The starting design is a 74-residue minibinder, modelled against a YopX protein domain-containing protein.

Target: MREIEFRGKRIDNREWIYGNLMQFEDSATFIFADERKGASTLTYAHFIINNMHAIDEKTLGSCIGREDEDEKTIFENDIVQVVLEHWPMGYYQEVEYIGVVKYDTDICAYYLDLIKPPALSGETIPNEIDGIKITREDPEDFDTRFYFDANVDSAAMTVIGNIHENPELLEGTE

Starting design: NSYELVKEIVLDDDGEIYTAKIYETNGGKGFILEVYDSNDKLILKIHAQADPDIMDEEDILELLKFRKKYLEQQ

The two are predicted to dock like this:
């Protein structure tokens, strides 16, 4: 079951609200929670109007259809840590990616906009194995984007904050 | 990107005639509602990303009423 969910900060109290999006043209943007469970005598419009809240459009973000390892839904503008394991030539390594969740409209895909170079840890790969020179990638040549794909389904992903509440996590990326 | 008109409703609110047009968006996961008065003037436009179980006449009239009250309070 797939569900598109949005979040935004309410203008009246600065709290996050999650749910469905409604935008009046030339007017405010609203989010209302999907709480149509149980009996109701209200029309659908009355339900929406009674449950929707105006939000700060700068904080609006959609879910990406994935959860982190603590079952927290991942949204646009979340700051996410992804750790991938791999074994180049039998040596154990981990690569850590940290970035802001963004959407690429050209390819219709979510990605991490990396806030620092990917961090490599684990076993050291020799410069030469069996007479064959091992070429290592220069750290300064890293991609600035890490796209979510099927390979991250087994990754350790953790939401560590978002740009609206945790701007300090973006410090040091100059 | 692809907008498909899926519903057109003539509304009568105590003699005031409106025409509502509903377009399906995002493969049926969203909609656009446009409401025109009797002079063909666009008086309400909503973009929604919500459950496609969609507005009947009563719902549209309530949204129009809400918009009027909301704008008066701005």

The binder's fourth strand pairs, backbone to backbone, with the target stretch from Leu21 to Glu25, placing binder Leu44 and Ile46 against target Phe24. The binder's helix lies across a target helix that includes Ala45, His46 and Ile49, and also reaches target Phe24 and Phe30. All structures and mutation effects here come from a prediction model's assessment of the interface, not from measurement. Each step mutates the current lead, initially the starting design.

Step 1. What does D53S, in the loop before the binder's helix, do?

Result: Computed binding is about the same, and the lead stays. Neither Asp53 nor Ser53 makes steady contact with the target, so the charge probably matters little here.

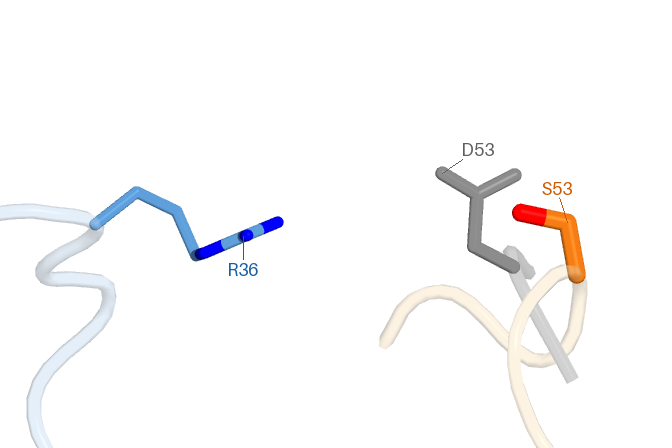
D53S near target Arg36, with the old side chain in gray, the new one in orange and target residues in blue. Throughout, dashed lines are the polar contacts of just the one model drawn; the text counts only contacts that most of the models share.

Step 2. What happens with M55I in that loop and D59K in the helix?

Result: The design is predicted to bind more weakly and is dropped. Binder Met55 only grazed target Tyr44, whereas Asp59 hydrogen-bonded to target Thr43 and the backbone of Tyr44 and Ala45. The mutant cannot be placed reliably on the target. Lysine cannot accept hydrogen bonds as aspartate does, making D59K the likelier cause, though the mutations were not tested separately.

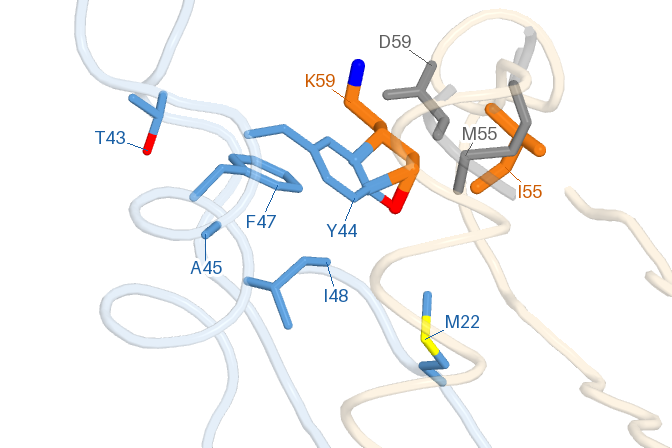
D59K and M55I, with target Thr43, Tyr44 and Ala45 among the residues drawn.

Step 3. How does S2N, near the binder's N-terminus, fare?

Result: The modelled interaction is essentially unchanged, so the lead stands. Neither side chain engages the target, and a new hydrogen bond from binder Glu62 to the backbone of target His46 brings no clear benefit.

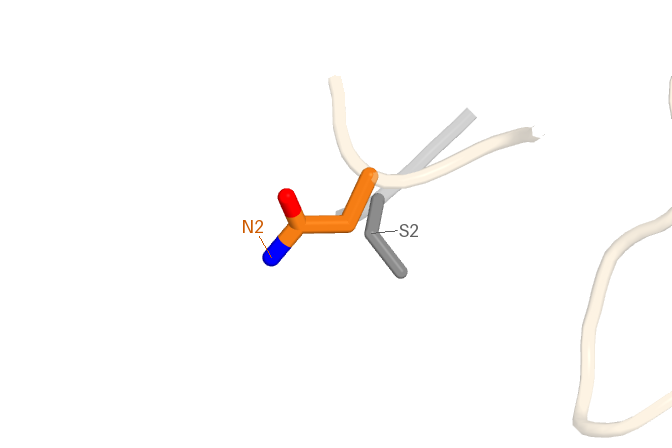
S2N, with no target residue close enough to draw.

Step 4. What is the effect of T25I, on the binder's second strand?

Result: Computed binding goes up, and this becomes the current lead. Neither Thr25 nor Ile25 steadily touches the target. Elsewhere, binder Gln49 gains contact with target Asn20 and binder Ala50 with target Tyr44, while binder Ile46 leaves target Met22. Isoleucine suits strands and may act indirectly, but the contacts do not explain the gain.

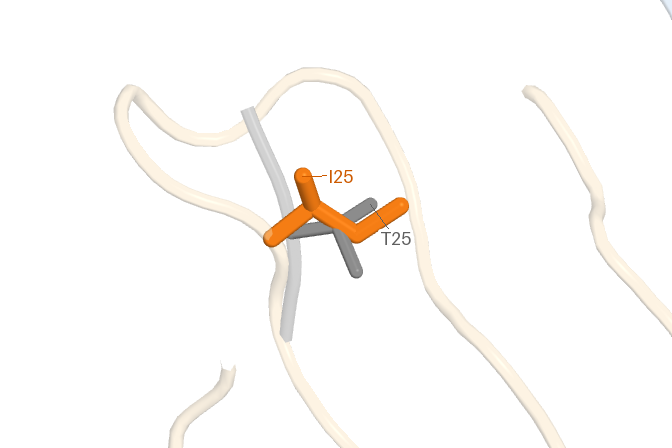
T25I, with no target residue within drawing range.

Step 5. What does L63F do in the helix?

Result: The predicted effect is neutral, and Leu63 stays. Phenylalanine keeps leucine's contacts with target Ala45 and Ile49 and also reaches Met22. This greasy patch seems to accept either side chain without rewarding the extra bulk.

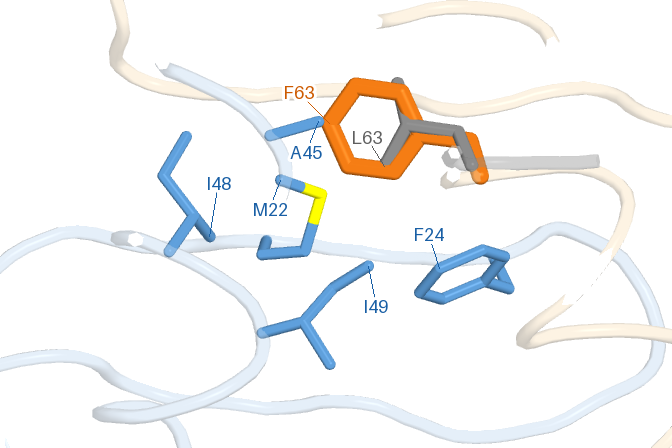
L63F beside target Met22, Ala45 and Ile49.

Step 6. How does R67Y, farther along the helix, fare?

Result: The design is predicted to bind far more tightly and takes over as the current lead. Binder Arg67 rested on target Phe24 and formed a salt bridge with Asp26; Tyr67 keeps only the Phe24 contact. The binder also shifts. Its Ile43 replaces Lys45 as the backbone partner of target Glu25, its Leu44 gains target Met22, and its Ile25 reaches target Ile4. An aromatic ring against Phe24, with the realigned strand, apparently outweighs the salt bridge.

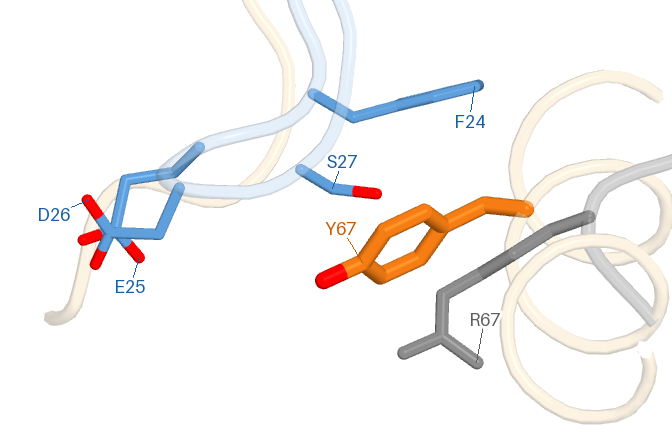
R67Y with target Phe24, Glu25, Asp26 and Ser27.

Step 7. What follows from I43V in the fourth strand and I54Y in the loop after it?

Result: Computed binding holds roughly level, and neither is kept. Binder Val43 preserves the bond to target Glu25, which uses only backbone atoms, and binder Tyr54 leans on target Tyr44 just as isoleucine did.

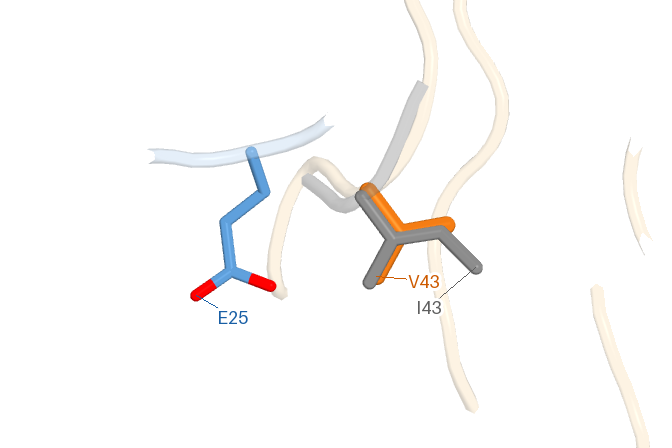
I43V next to target Glu25.

Step 8. What about A48S in the fourth strand with F66Y in the helix?

Result: The predicted effect is negligible, leaving the lead in place. Binder Ser48 keeps alanine's contact with target Asn20 and adds a hydrogen bond to Tyr44. Binder Tyr66 covers target Phe24, Ile49 and Met52, as phenylalanine did. Together, the added hydroxyls seem tolerated but unhelpful.

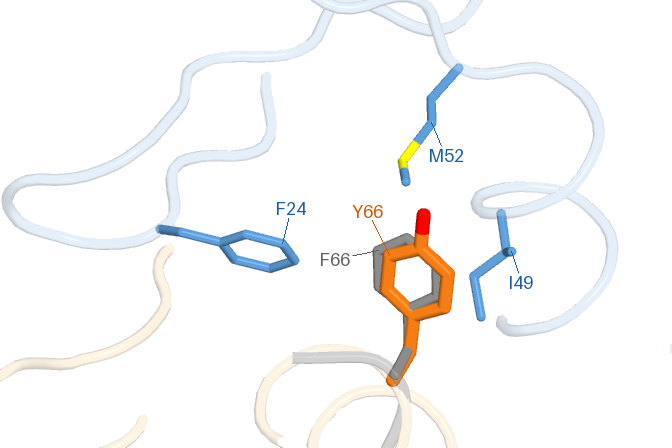
F66Y against target Phe24, Ile49 and Met52.

Step 9. What does A48D do at that same strand position?

Result: The modelled interaction stays about as strong, and Ala48 remains. Aspartate hydrogen-bonds to target Asn20 and Tyr44 and touches Phe32. The cost of pulling a charged group out of water may cancel what those bonds offer.

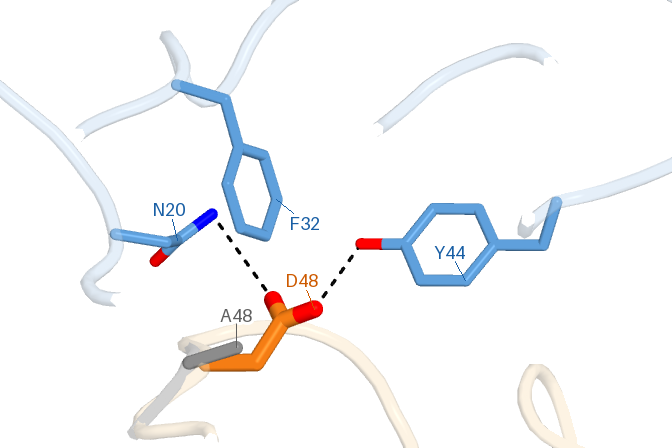
A48D among target Asn20, Phe32 and Tyr44.

Step 10. How does N26H, in the loop after the second strand, fare?

Result: Computed binding barely moves, so the lead is retained. Binder Asn26 touched target Ile4, while histidine finds no steady partner, suggesting that this contact is dispensable.

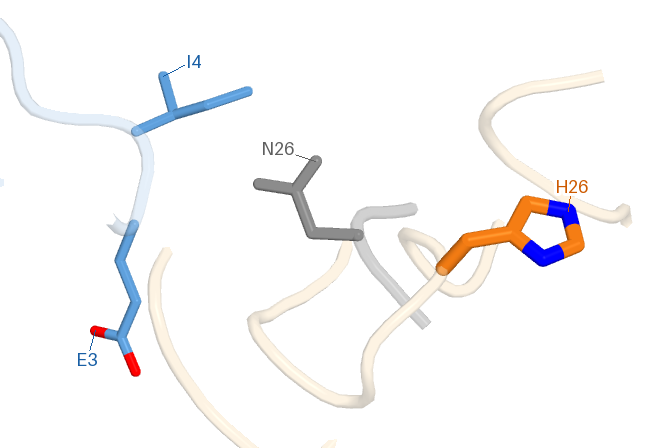
N26H near target Glu3 and Ile4.

Step 11. What happens with Y67R and K69E, both in the helix?

Result: The predicted effect is negative, and the pair is discarded. Binder Arg67 merely brushes target Phe24, where tyrosine sat against it, and position 69 has no steady contact either way. The binder slides back, with its Lys45 again pairing with target Glu25 and its Leu44 losing target Met22. This mirrors step 6 and points to the loss of tyrosine, although K69E could contribute.

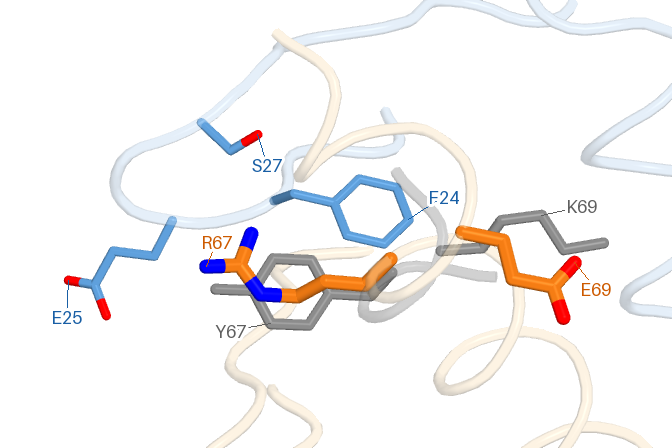
Y67R and K69E, with target Phe24, Glu25 and Ser27.

Step 12. What do I46W in the fourth strand and Y67F in the helix do together?

Result: Computed binding goes down, so neither is carried forward. Binder Trp46 keeps isoleucine's contacts with target Met22 and Phe32 and extends to Tyr44 and Ile48, while binder Phe67 still meets target Phe24. Tryptophan may crowd its site, or tyrosine's hydroxyl may matter; the contacts do not settle which.

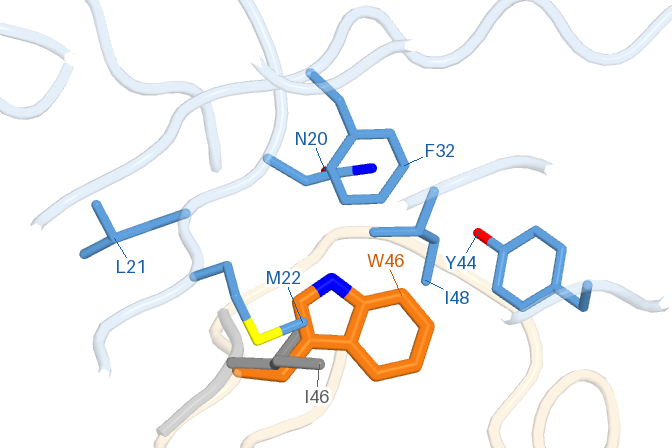
I46W with target Met22, Phe32, Tyr44 and Ile48 among its neighbors.

Step 13. What is the effect of L44K, in the fourth strand?

Result: The modelled interaction gets much weaker, and the lead is unchanged. Binder Leu44 nestled against target Met22 and Phe24, but lysine holds neither. The binder shifts, losing the backbone bonds from its Ile43 to target Glu25 and its Lys45 to target Gln23. A charged side chain probably fits this hydrophobic spot poorly.

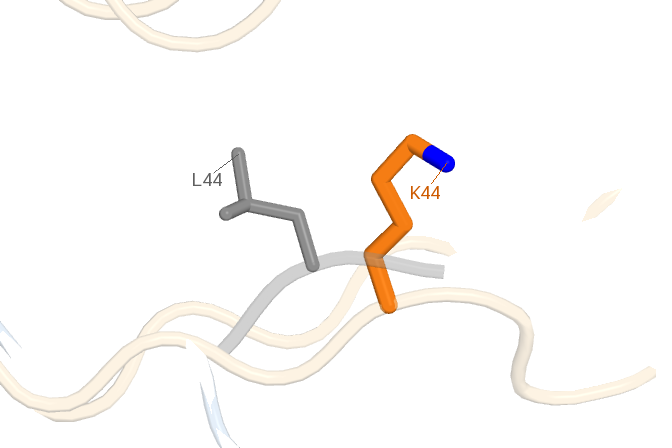
L44K, with the old binder laid onto the new pose and no target residue close enough to draw.

Step 14. How do I54T in the loop and E62K in the helix fare?

Result: The predicted effect is close to nil, and both are set aside. Binder Thr54 still touches target Tyr44. Binder Lys62 loses glutamate's hydrogen bond to target His46, yet bonds to Thr43 and still lies against Ala45 and His46. The sign of the charge seems unimportant here.

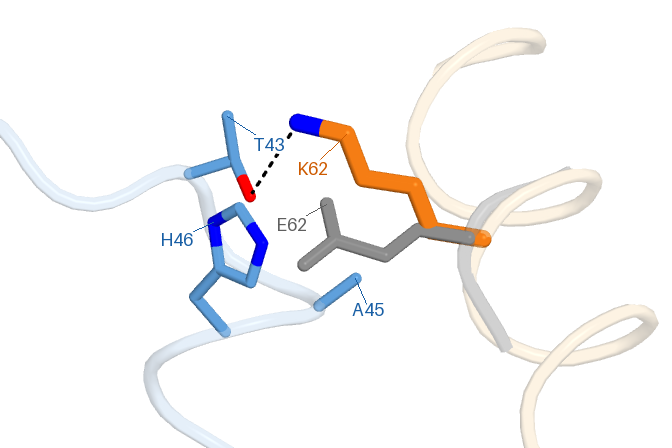
E62K beside target Thr43, Ala45 and His46.

Step 15. What follows from H47I in the fourth strand and Q49R just beyond it?

Result: The design is predicted to bind more tightly and becomes the current lead. Binder Ile47 keeps histidine's contact with target Phe6 and its backbone bond to Leu21, and adds nonpolar contact with Leu21. Binder Arg49 gives up glutamine's hydrogen bond to the backbone of target Glu3 but forms salt bridges with Glu5 and Asp34, despite the like charge of nearby Arg2. Both changes plausibly suit their surroundings, and neither can be credited alone.

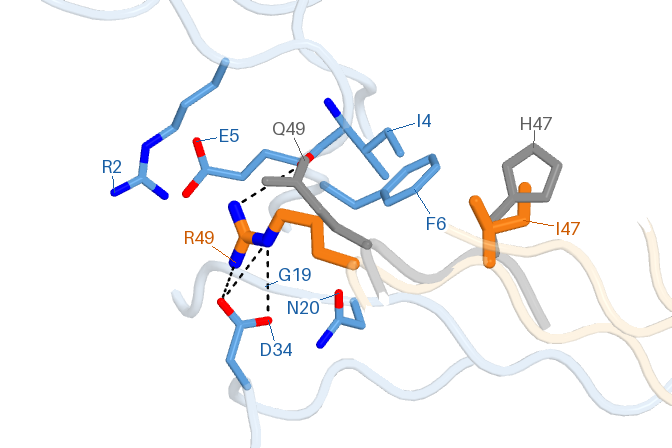
Q49R and H47I, with target Arg2, Glu5, Phe6 and Asp34 among the residues drawn.

Step 16. What does L44Q do in the fourth strand?

Result: Computed binding goes down sharply, and Leu44 stays. Glutamine still touches target Phe24 but loses Met22, and the binder shifts, with its Lys45 pairing with target Glu25. Since uncharged glutamine fares badly, as lysine did, the problem is probably the loss of leucine's hydrophobic fit rather than charge alone.

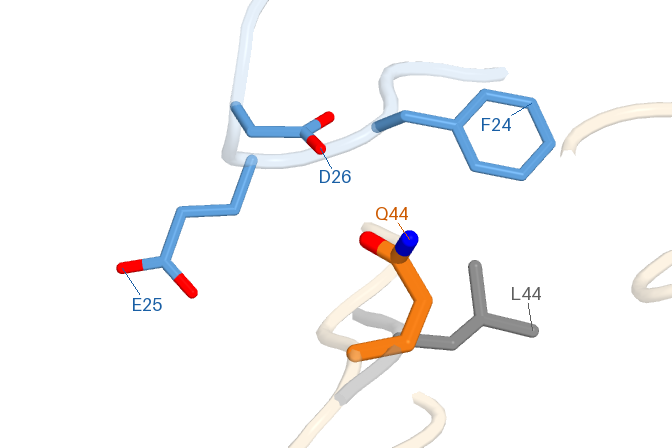
L44Q near target Phe24, Glu25 and Asp26, with the old binder laid onto the new pose.

The best design is the lead from step 15, carrying T25I, H47I, Q49R and R67Y. It is predicted to bind far more tightly than the starting design, with a confidently modelled interface.

Final design: NSYELVKEIVLDDDGEIYTAKIYEINGGKGFILEVYDSNDKLILKIIARADPDIMDEEDILELLKFYKKYLEQQ

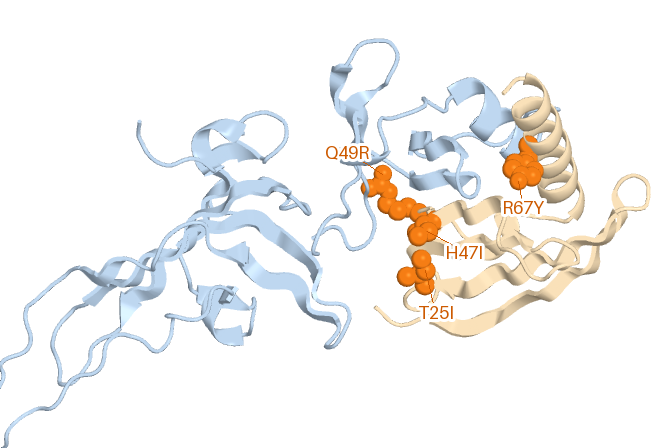
The final complex, with the target in pale blue, the binder in pale orange and side chains that differ from the start as orange spheres.

The predictions favor a binder strand whose positions 43, 45 and 47 pair with target Glu25, Gln23 and Leu21. The clearest side-chain preferences are leucine at binder position 44, against target Met22 and Phe24, and tyrosine at 67, also against Phe24. Nonpolar residues at binder positions 46 and 63 and an aromatic one at 66 fill out this hydrophobic face. Binder Ile47 and Arg49 are favored as a pair, the first by target Phe6 and Leu21, the second by Glu5 and Asp34. Binder Ile25 helps for unclear reasons, and Asp59 looks worth keeping at the start of the target helix.

The predictions argue against polar or charged residues at binder position 44, arginine at 67, and the combinations M55I with D59K and I46W with Y67F. Extra hydrogen bonds at 48 and extra bulk at 63 bring no clear computed gain.